User: How does this starting design, an 86-residue minibinder, sit on its target, a response regulator receiver domain-containing protein from Roseobacteraceae?

Binder: DDLSDEEMLEFVLKHPKLFKAMMKALKERAKEEGASSPEAYEEIFDEEFKRFGMEDLYKSDFGKEPSEEDYEKFKKKFVEVLERYL

Target: MANDLAGRTVLLVEDEFLVRLDLSWLLEEHGATVVSAGDLAEGLGHADGAWDVALLDVRLPDGDVFPLAEKLAERSVPLVFHSGHARLERLQRRFPGATILAKPSRNEVLVRTLASQAV

In silico complex, binder last:
Amino acid sequence: MANDLAGRTVLLVEDEFLVRLDLSWLLEEHGATVVSAGDLAEGLGHADGAWDVALLDVRLPDGDVFPLAEKLAERSVPLVFHSGHARLERLQRRFPGATILAKPSRNEVLVRTLASQAV
Amino acid sequence: DDLSDEEMLEFVLKHPKLFKAMMKALKERAKEEGASSPEAYEEIFDEEFKRFGMEDLYKSDFGKEPSEEDYEKFKKKFVEVLERYL
């Protein structure tokens, strides 16, 4: 459980600042390097980075995450969508290799999912 | 108004280890006490904020105590994290 994400770099996109910090702390405790963004525009600024996995909120204050997800998918970055609302068919159709994780998710499930996708 | 959200974010970011420890303590107490309501989370927050010396630390950082309104906004954000993950 500890260090399940050792040596991994995670892009985290989450609009709520304390939730973003709390998730960053969780992932760092498991060995990840985390870069986070609070909205789509900031996330797009990180699209060209070297990411082992991305954890993406679907709805952001400046639009849906899809433009960022498309750029990341073009670079073969594994995607985990953290969704509170079901748009599962559209997500799966546009991003067939992506994992969809319902909000809220327990910490263990979140870490295990990211670790399994980061390979 | 325009100061409260930025000051509260700045306060958390100035003391990342301390706020990490406080968030952990909030989660542990909520689980131990079987707390599941916003009112219970608020009581736990009030006690841990005091126990961690956060009021004095805030005054040291900003030269003033947080207003009652700002404190309640701050508390509400932490309670929202507890509600999402407990």

Model: The structures and binding effects here all come from computer models, not measurements. Binder helix 5 lays F78 and V81 against target L18, with V81, R84 and the following Y85 covering target V19. In helix 1, L9 meets target F17, and in helix 2, K20 lies along target W25. Salt bridges surround this hydrophobic patch: binder K20, K27, K77 and R84 pair with target E29, D22, E16 and E14, respectively. Binder E80 and R84 also sit near like charges, target E16 and K103.

User: With that as the parent, what does F19L/M23I do?

Model: Predicted affinity falls. Binder F19 and M23, in helix 2, only graze target W25, with M23 also near target D22. The variant has no reliable placement, so contacts cannot explain the loss.

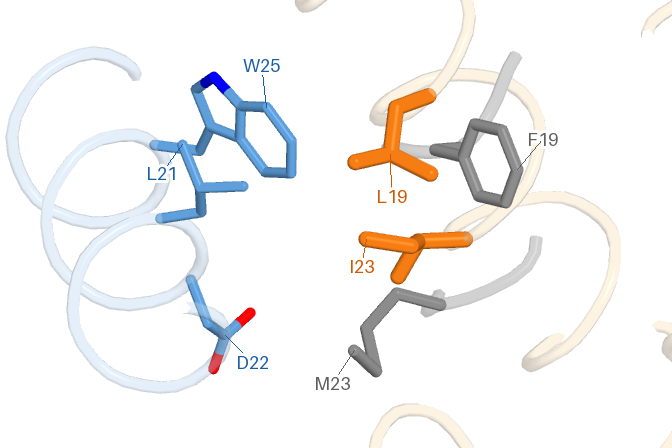
F19L/M23I beside target L21, D22 and W25, with old side chains gray, new ones orange and target residues blue. Throughout, dashed lines are the polar contacts of just the one model drawn; the text counts only contacts that most of the models share.

User: What about K27Q/F78D?

Model: Computed binding goes down sharply, and the binder's position becomes uncertain. Glutamine removes the charge that pairs with target D22, while aspartate puts a charge where a ring covered target L18. Either could be responsible.

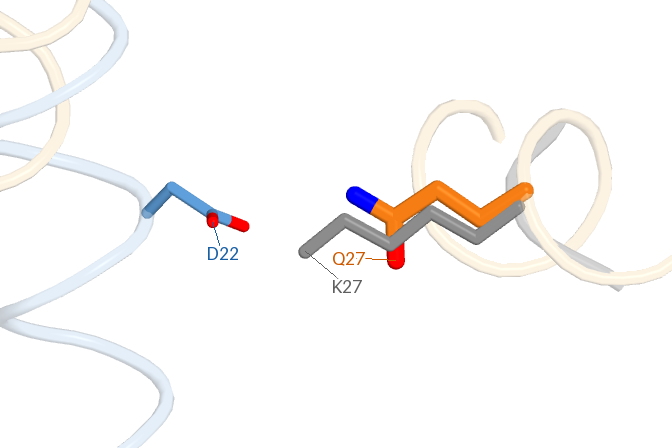
K27Q near target D22, with the variant overlaid on the parent's pose.

User: And V81F on its own?

Model: It is predicted to be harmless, with no clear gain, so the parent stays. Phenylalanine meets target L18, V19 and D22 just as valine does, suggesting room for a larger hydrophobic group. Binder R84 replaces K77 as the partner of target E16.

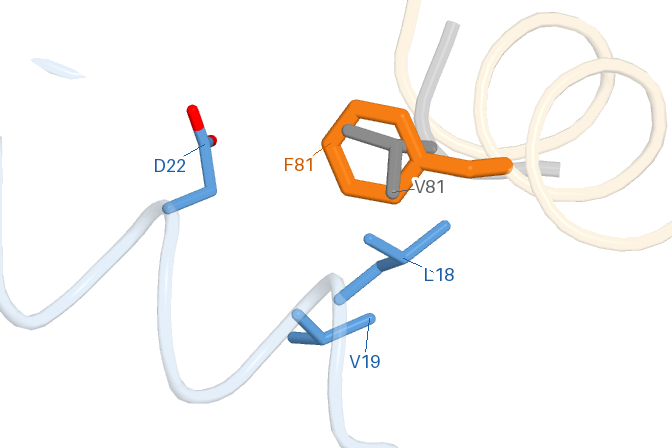
V81F with target L18, V19 and D22.

User: How does P16K fare?

Model: It is predicted to boost binding, and this design becomes the parent. The helix 2 proline hardly reaches target W25, whereas lysine rests against it, plausibly because its long aliphatic stem suits the indole face. Binder D5 and M8 also gain contact with target F17, though K20 fits less closely against target E29.

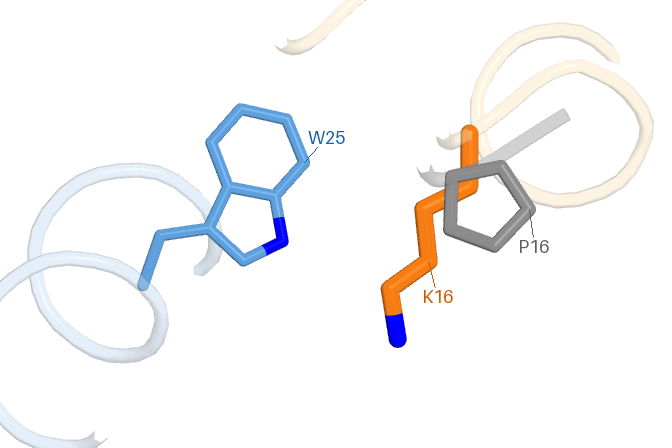
P16K beside target W25.

User: What happens on adding S60K/E80I/Y85L?

Model: Predicted affinity rises, making this the new parent. Binder I80 lies against target E16 without glutamate's repelling charge. Y85 touched target N107 in the previous parent, but L85 settles onto target V19, D22 and L23. Position 60 stays off the interface. Binder V12 also gains target W25, and R84 a salt bridge to target D15. Less repulsion and better hydrophobic fit may both contribute.

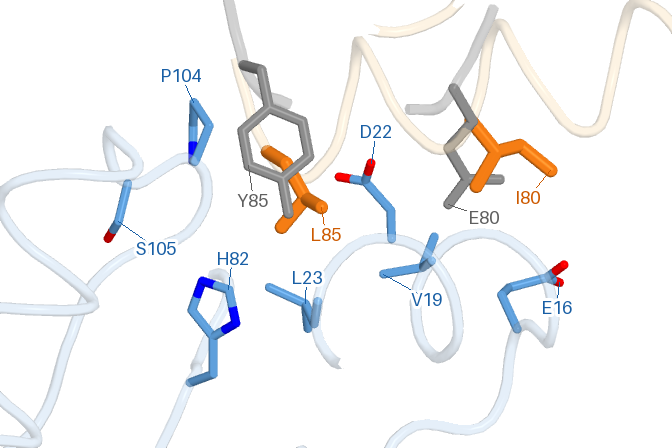
E80I/Y85L among target E16, V19, D22, L23, H82, P104 and S105.

User: What does L9Y/V12A/K27Q do?

Model: This design is predicted to diminish binding. Binder Y9 keeps target F17 and adds L21, but A12 largely lets go of target W25, and Q27 loses the salt bridge to target D22. Binder L85 also slips off target V19 and D22. The losses seem to outweigh the gains.

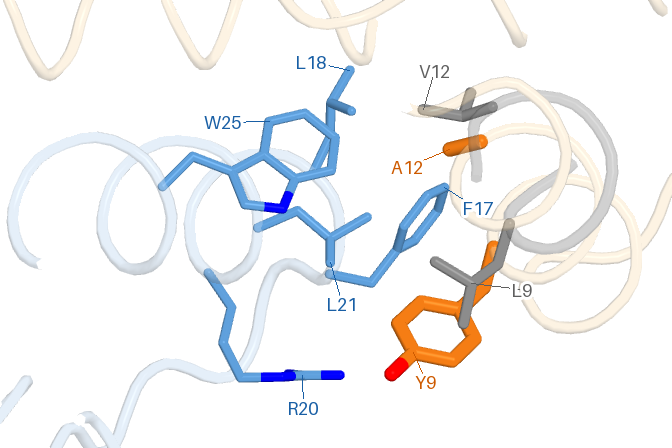
L9Y/V12A with target F17, L18, R20, L21 and W25.

User: And K16R/I80A/L86V?

Model: Computed binding goes down. Arginine only brushes target W25, where lysine lay against it, and alanine gives up isoleucine's contact with target E16. Position 86 remains at the fringe of target P104. Binder R84 gains a backbone hydrogen bond to target S105, apparently too little to offset the looser fit.

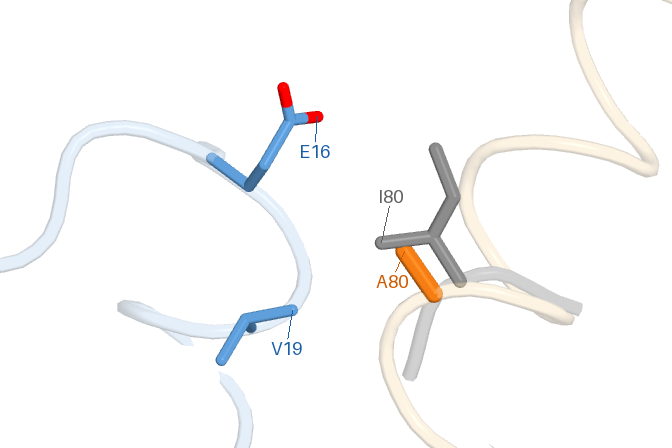
I80A near target E16 and V19.

User: How about V12A/K27Y/F78Y?

Model: Predicted affinity falls steeply, and no dependable binding arrangement emerges. In the parent, these residues meet target W25, D22 and L18, respectively. A shorter side chain, a lost charge or a hydroxyl in a hydrophobic contact could each matter.

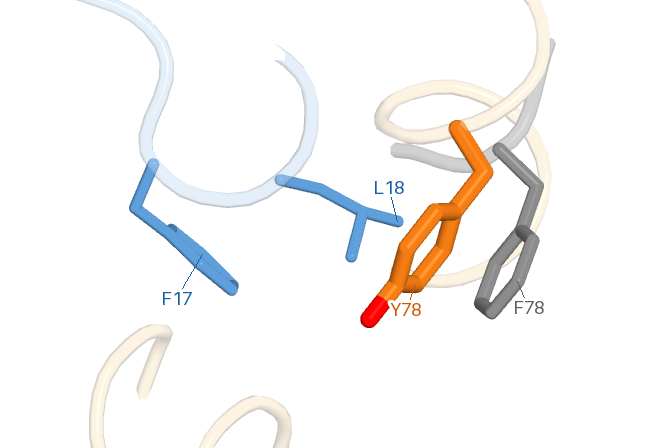
F78Y near target F17 and L18, with the variant superimposed on the parent's pose.

User: What comes of V12Y/K77R/L86V?

Model: It is predicted to be very harmful. Binder position 12 switches from target W25 to F17 and L18. R77 preserves the salt bridge to target E16 and also reaches L18, while V86 stays peripheral. Binder M8 loses target F17, and L85 loses target D22. Crowding by the larger side chains is one possible reading.

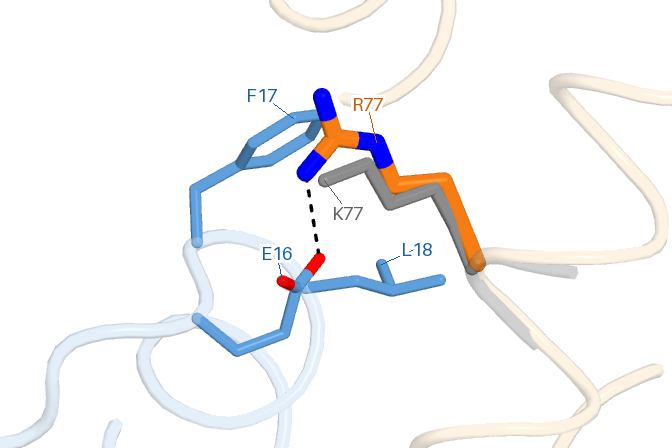
K77R with target E16, F17 and L18.

User: What is the effect of D5M/L9W?

Model: Computed binding goes down a long way. Both original helix 1 residues touch target F17. Tryptophan may be too bulky there, but the variant cannot be placed with confidence, so that is a guess.

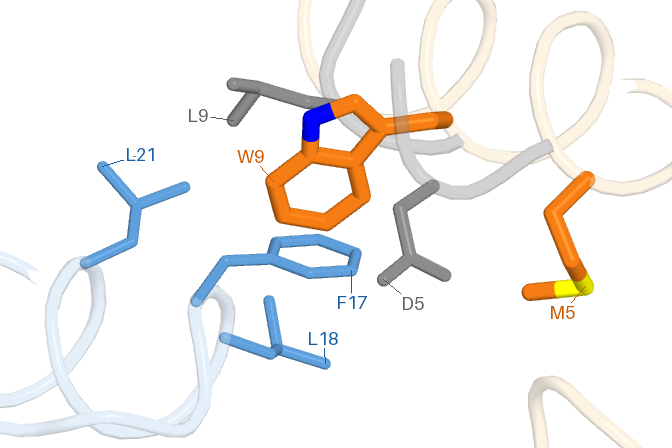
D5M/L9W overlaid on the parent's pose, beside target F17, L18 and L21.

User: And D5E/E43K/P66M?

Model: Predicted affinity is essentially unchanged, and the parent is kept. Binder E5 retains aspartate's charge and its contact with target F17, while positions 43 and 66 make no lasting target contact before or after.

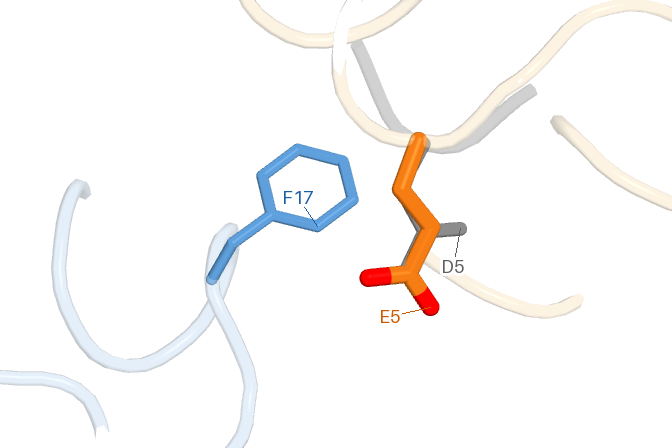
D5E beside target F17.

User: How does M23F/E83Y/L86F turn out?

Model: It is predicted to diminish binding greatly. Binder F23 adds target W25 to methionine's contact with target L18, but Y83 drifts from target P104 and F86 still only skims it. Binder V12 shifts from target W25 to L18, I80 leaves target E16, and R84 loses its bridge to target D15. The added rings may disturb the overall fit.

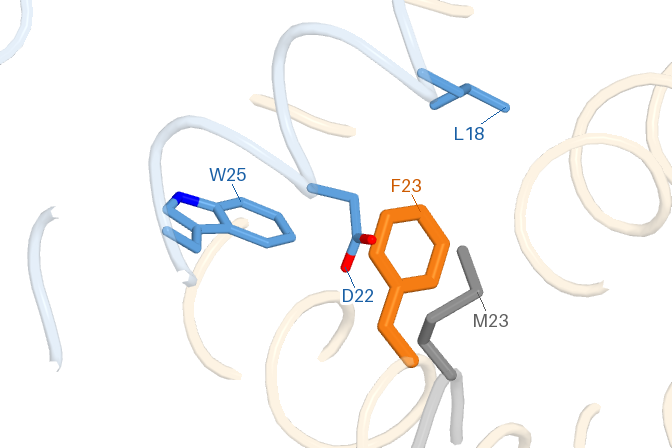
M23F with target L18, D22 and W25.

User: What about K14S/K77A?

Model: Predicted affinity falls. Binder position 14 is away from the interface either way. A77 still touches target F17 but cannot pair with target E16, which is the likelier cause, though the substitutions are not separated.

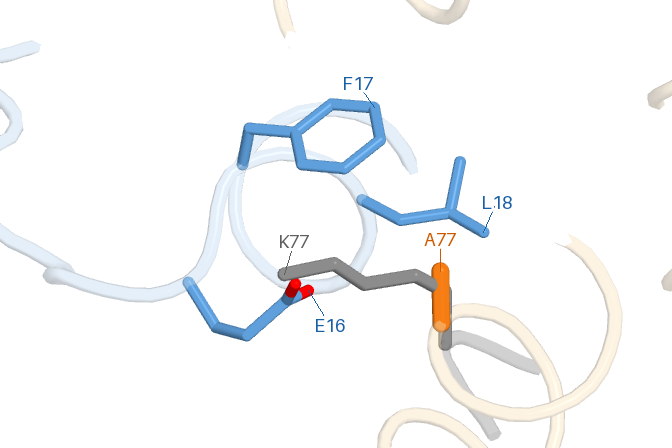
K77A near target E16, F17 and L18.

User: And L9M/K27I?

Model: This pair is predicted to be strongly harmful, leaving no trustworthy model of the complex. Methionine replaces the leucine on target F17, and isoleucine cannot form lysine's salt bridge to target D22. Every design lacking binder K27 so far scores below its parent, although always with other substitutions present.

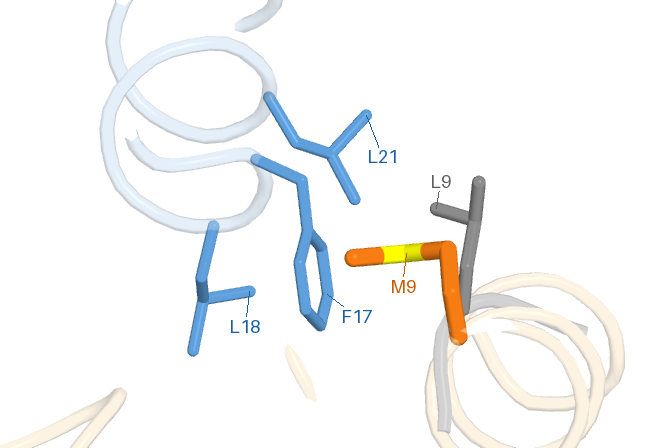
L9M beside target F17, L18 and L21, with the variant set onto the parent's pose.

User: What does K77E/I80T/E83Q do?

Model: Computed binding goes down. Binder E77 faces target E16 with a like charge in place of a salt bridge, a plausible penalty even though R84 now pairs with that glutamate. T80 keeps contact with target E16, and Q83 loses a faint touch on target P104.

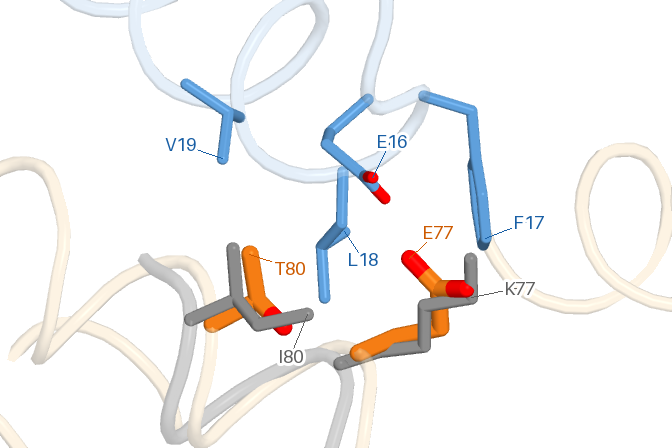
K77E/I80T with target E16, F17, L18 and V19.

User: How does L9N/L86P fare?

Model: It is predicted to be helpful and becomes the parent. The binder's terminal leucine scarcely reached target P104, whereas proline nestles against target S105 and R106. N9 stays on target F17, which now meets binder V12 and L13 instead of D5 and M8, while V12 leaves target W25. The gain could come from either end of the binder.

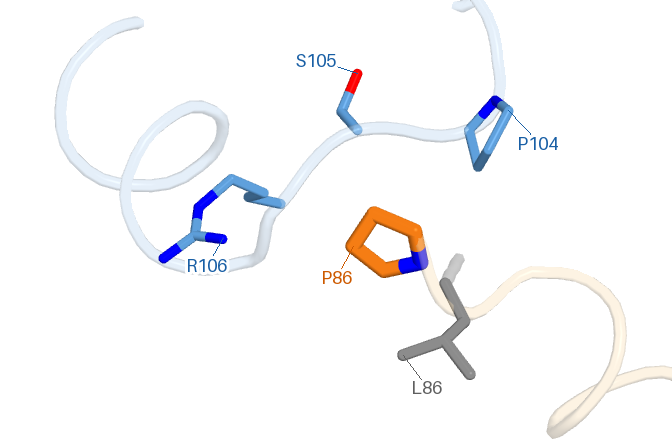
L86P beside target P104, S105 and R106.

User: What happens with L13A/M23L/Y58F?

Model: Predicted affinity falls a great deal. Binder L13 spans target F17 and L21, but alanine reaches only F17. Binder L23 adds target D22 to methionine's contact with target W25, and position 58 stays clear of the target. P86 also loses target S105. Thinner hydrophobic coverage from helix 1 may contribute.

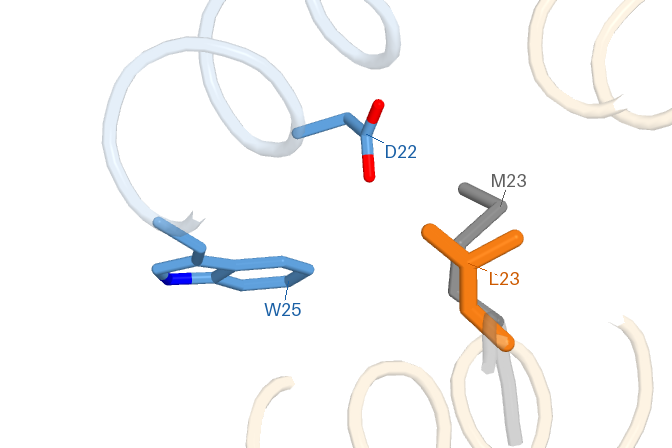
M23L with target D22 and W25.

User: And M23L/L26A/D61T?

Model: Computed binding goes down heavily. Binder position 23 trades target W25 for D22, R84 swaps its salt bridge from target E14 to D22, and P86 leaves target S105. Positions 26 and 61 have no stable target contact. Trimming L26 might weaken the binder's own fold, but the contacts do not settle this.

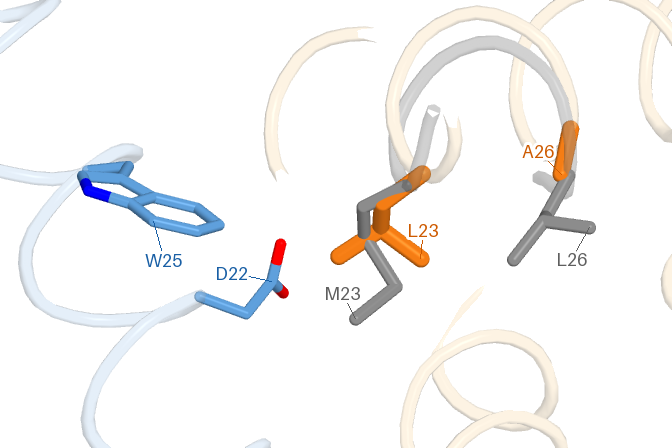
M23L/L26A near target D22 and W25.

User: What about M23L/E68K/R84V?

Model: Predicted affinity rises, and this design is carried forward. Binder V84 gives up arginine's salt bridge to target E14 but escapes its repulsion with target K103, resting against that lysine and forming a backbone hydrogen bond with target S105. Binder L85 gains target D22 and L23, and P86 moves to target P104. Binder position 23 again trades target W25 for D22, while 68 stays off the interface. Since M23L appears in both gains and losses, its companions probably make the difference.

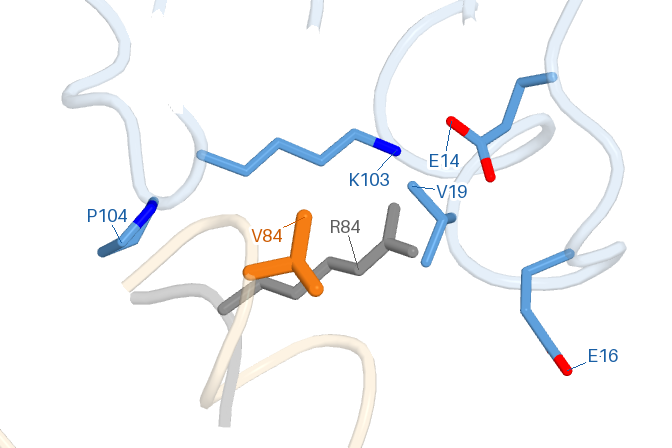
R84V among target E14, E16, V19, K103 and P104.

User: Which design is best overall?

Model: The one carrying L9N/P16K/M23L/S60K/E68K/E80I/R84V/Y85L/L86P. Its predicted binding is far better than the starting design's, and its interface is modelled with confidence.

Final design: DDLSDEEMNEFVLKHKKLFKAMLKALKERAKEEGASSPEAYEEIFDEEFKRFGMEDLYKKDFGKEPSKEDYEKFKKKFVIVLEVLP

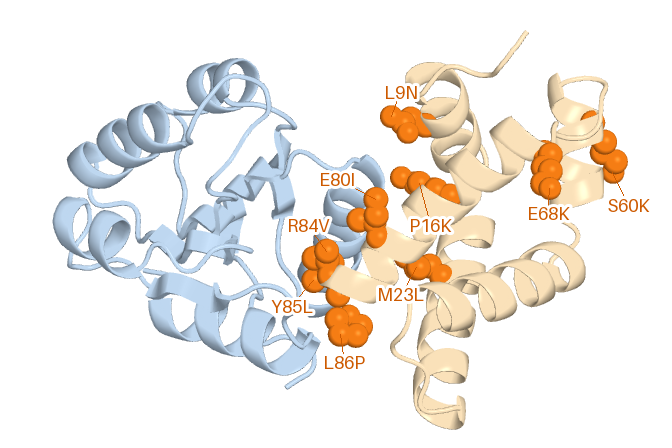
The whole final complex, with the target pale blue, the binder pale orange and side chains that differ from the start as orange spheres.

User: So what does this target want from a binder?

Model: The predictions favor hydrophobic cover for target F17, L18, V19, L21 and L23, supplied by binder V12, L13, F78, V81 and L85. Position 81 also accepts phenylalanine, and a compact asparagine serves at 9. Along helix 2, they favor lysine over proline at 16, the only gain traced to a single substitution. Binder K20 lies along target W25 and pairs with target E29, while binder K27 pairs with target D22, with binder L23 alongside.

Near the binder's C-terminus, the favored designs are nonpolar: isoleucine at 80, valine at 84 against target K103, and proline at 86 against target P104.

The predictions argue against removing binder K27, placing acidic residues near target E16, making F78 more polar, shrinking 12 or 13 to alanine, or adding large rings at 9, 12 or 23. These warnings come from combined substitutions, so each remains an inference.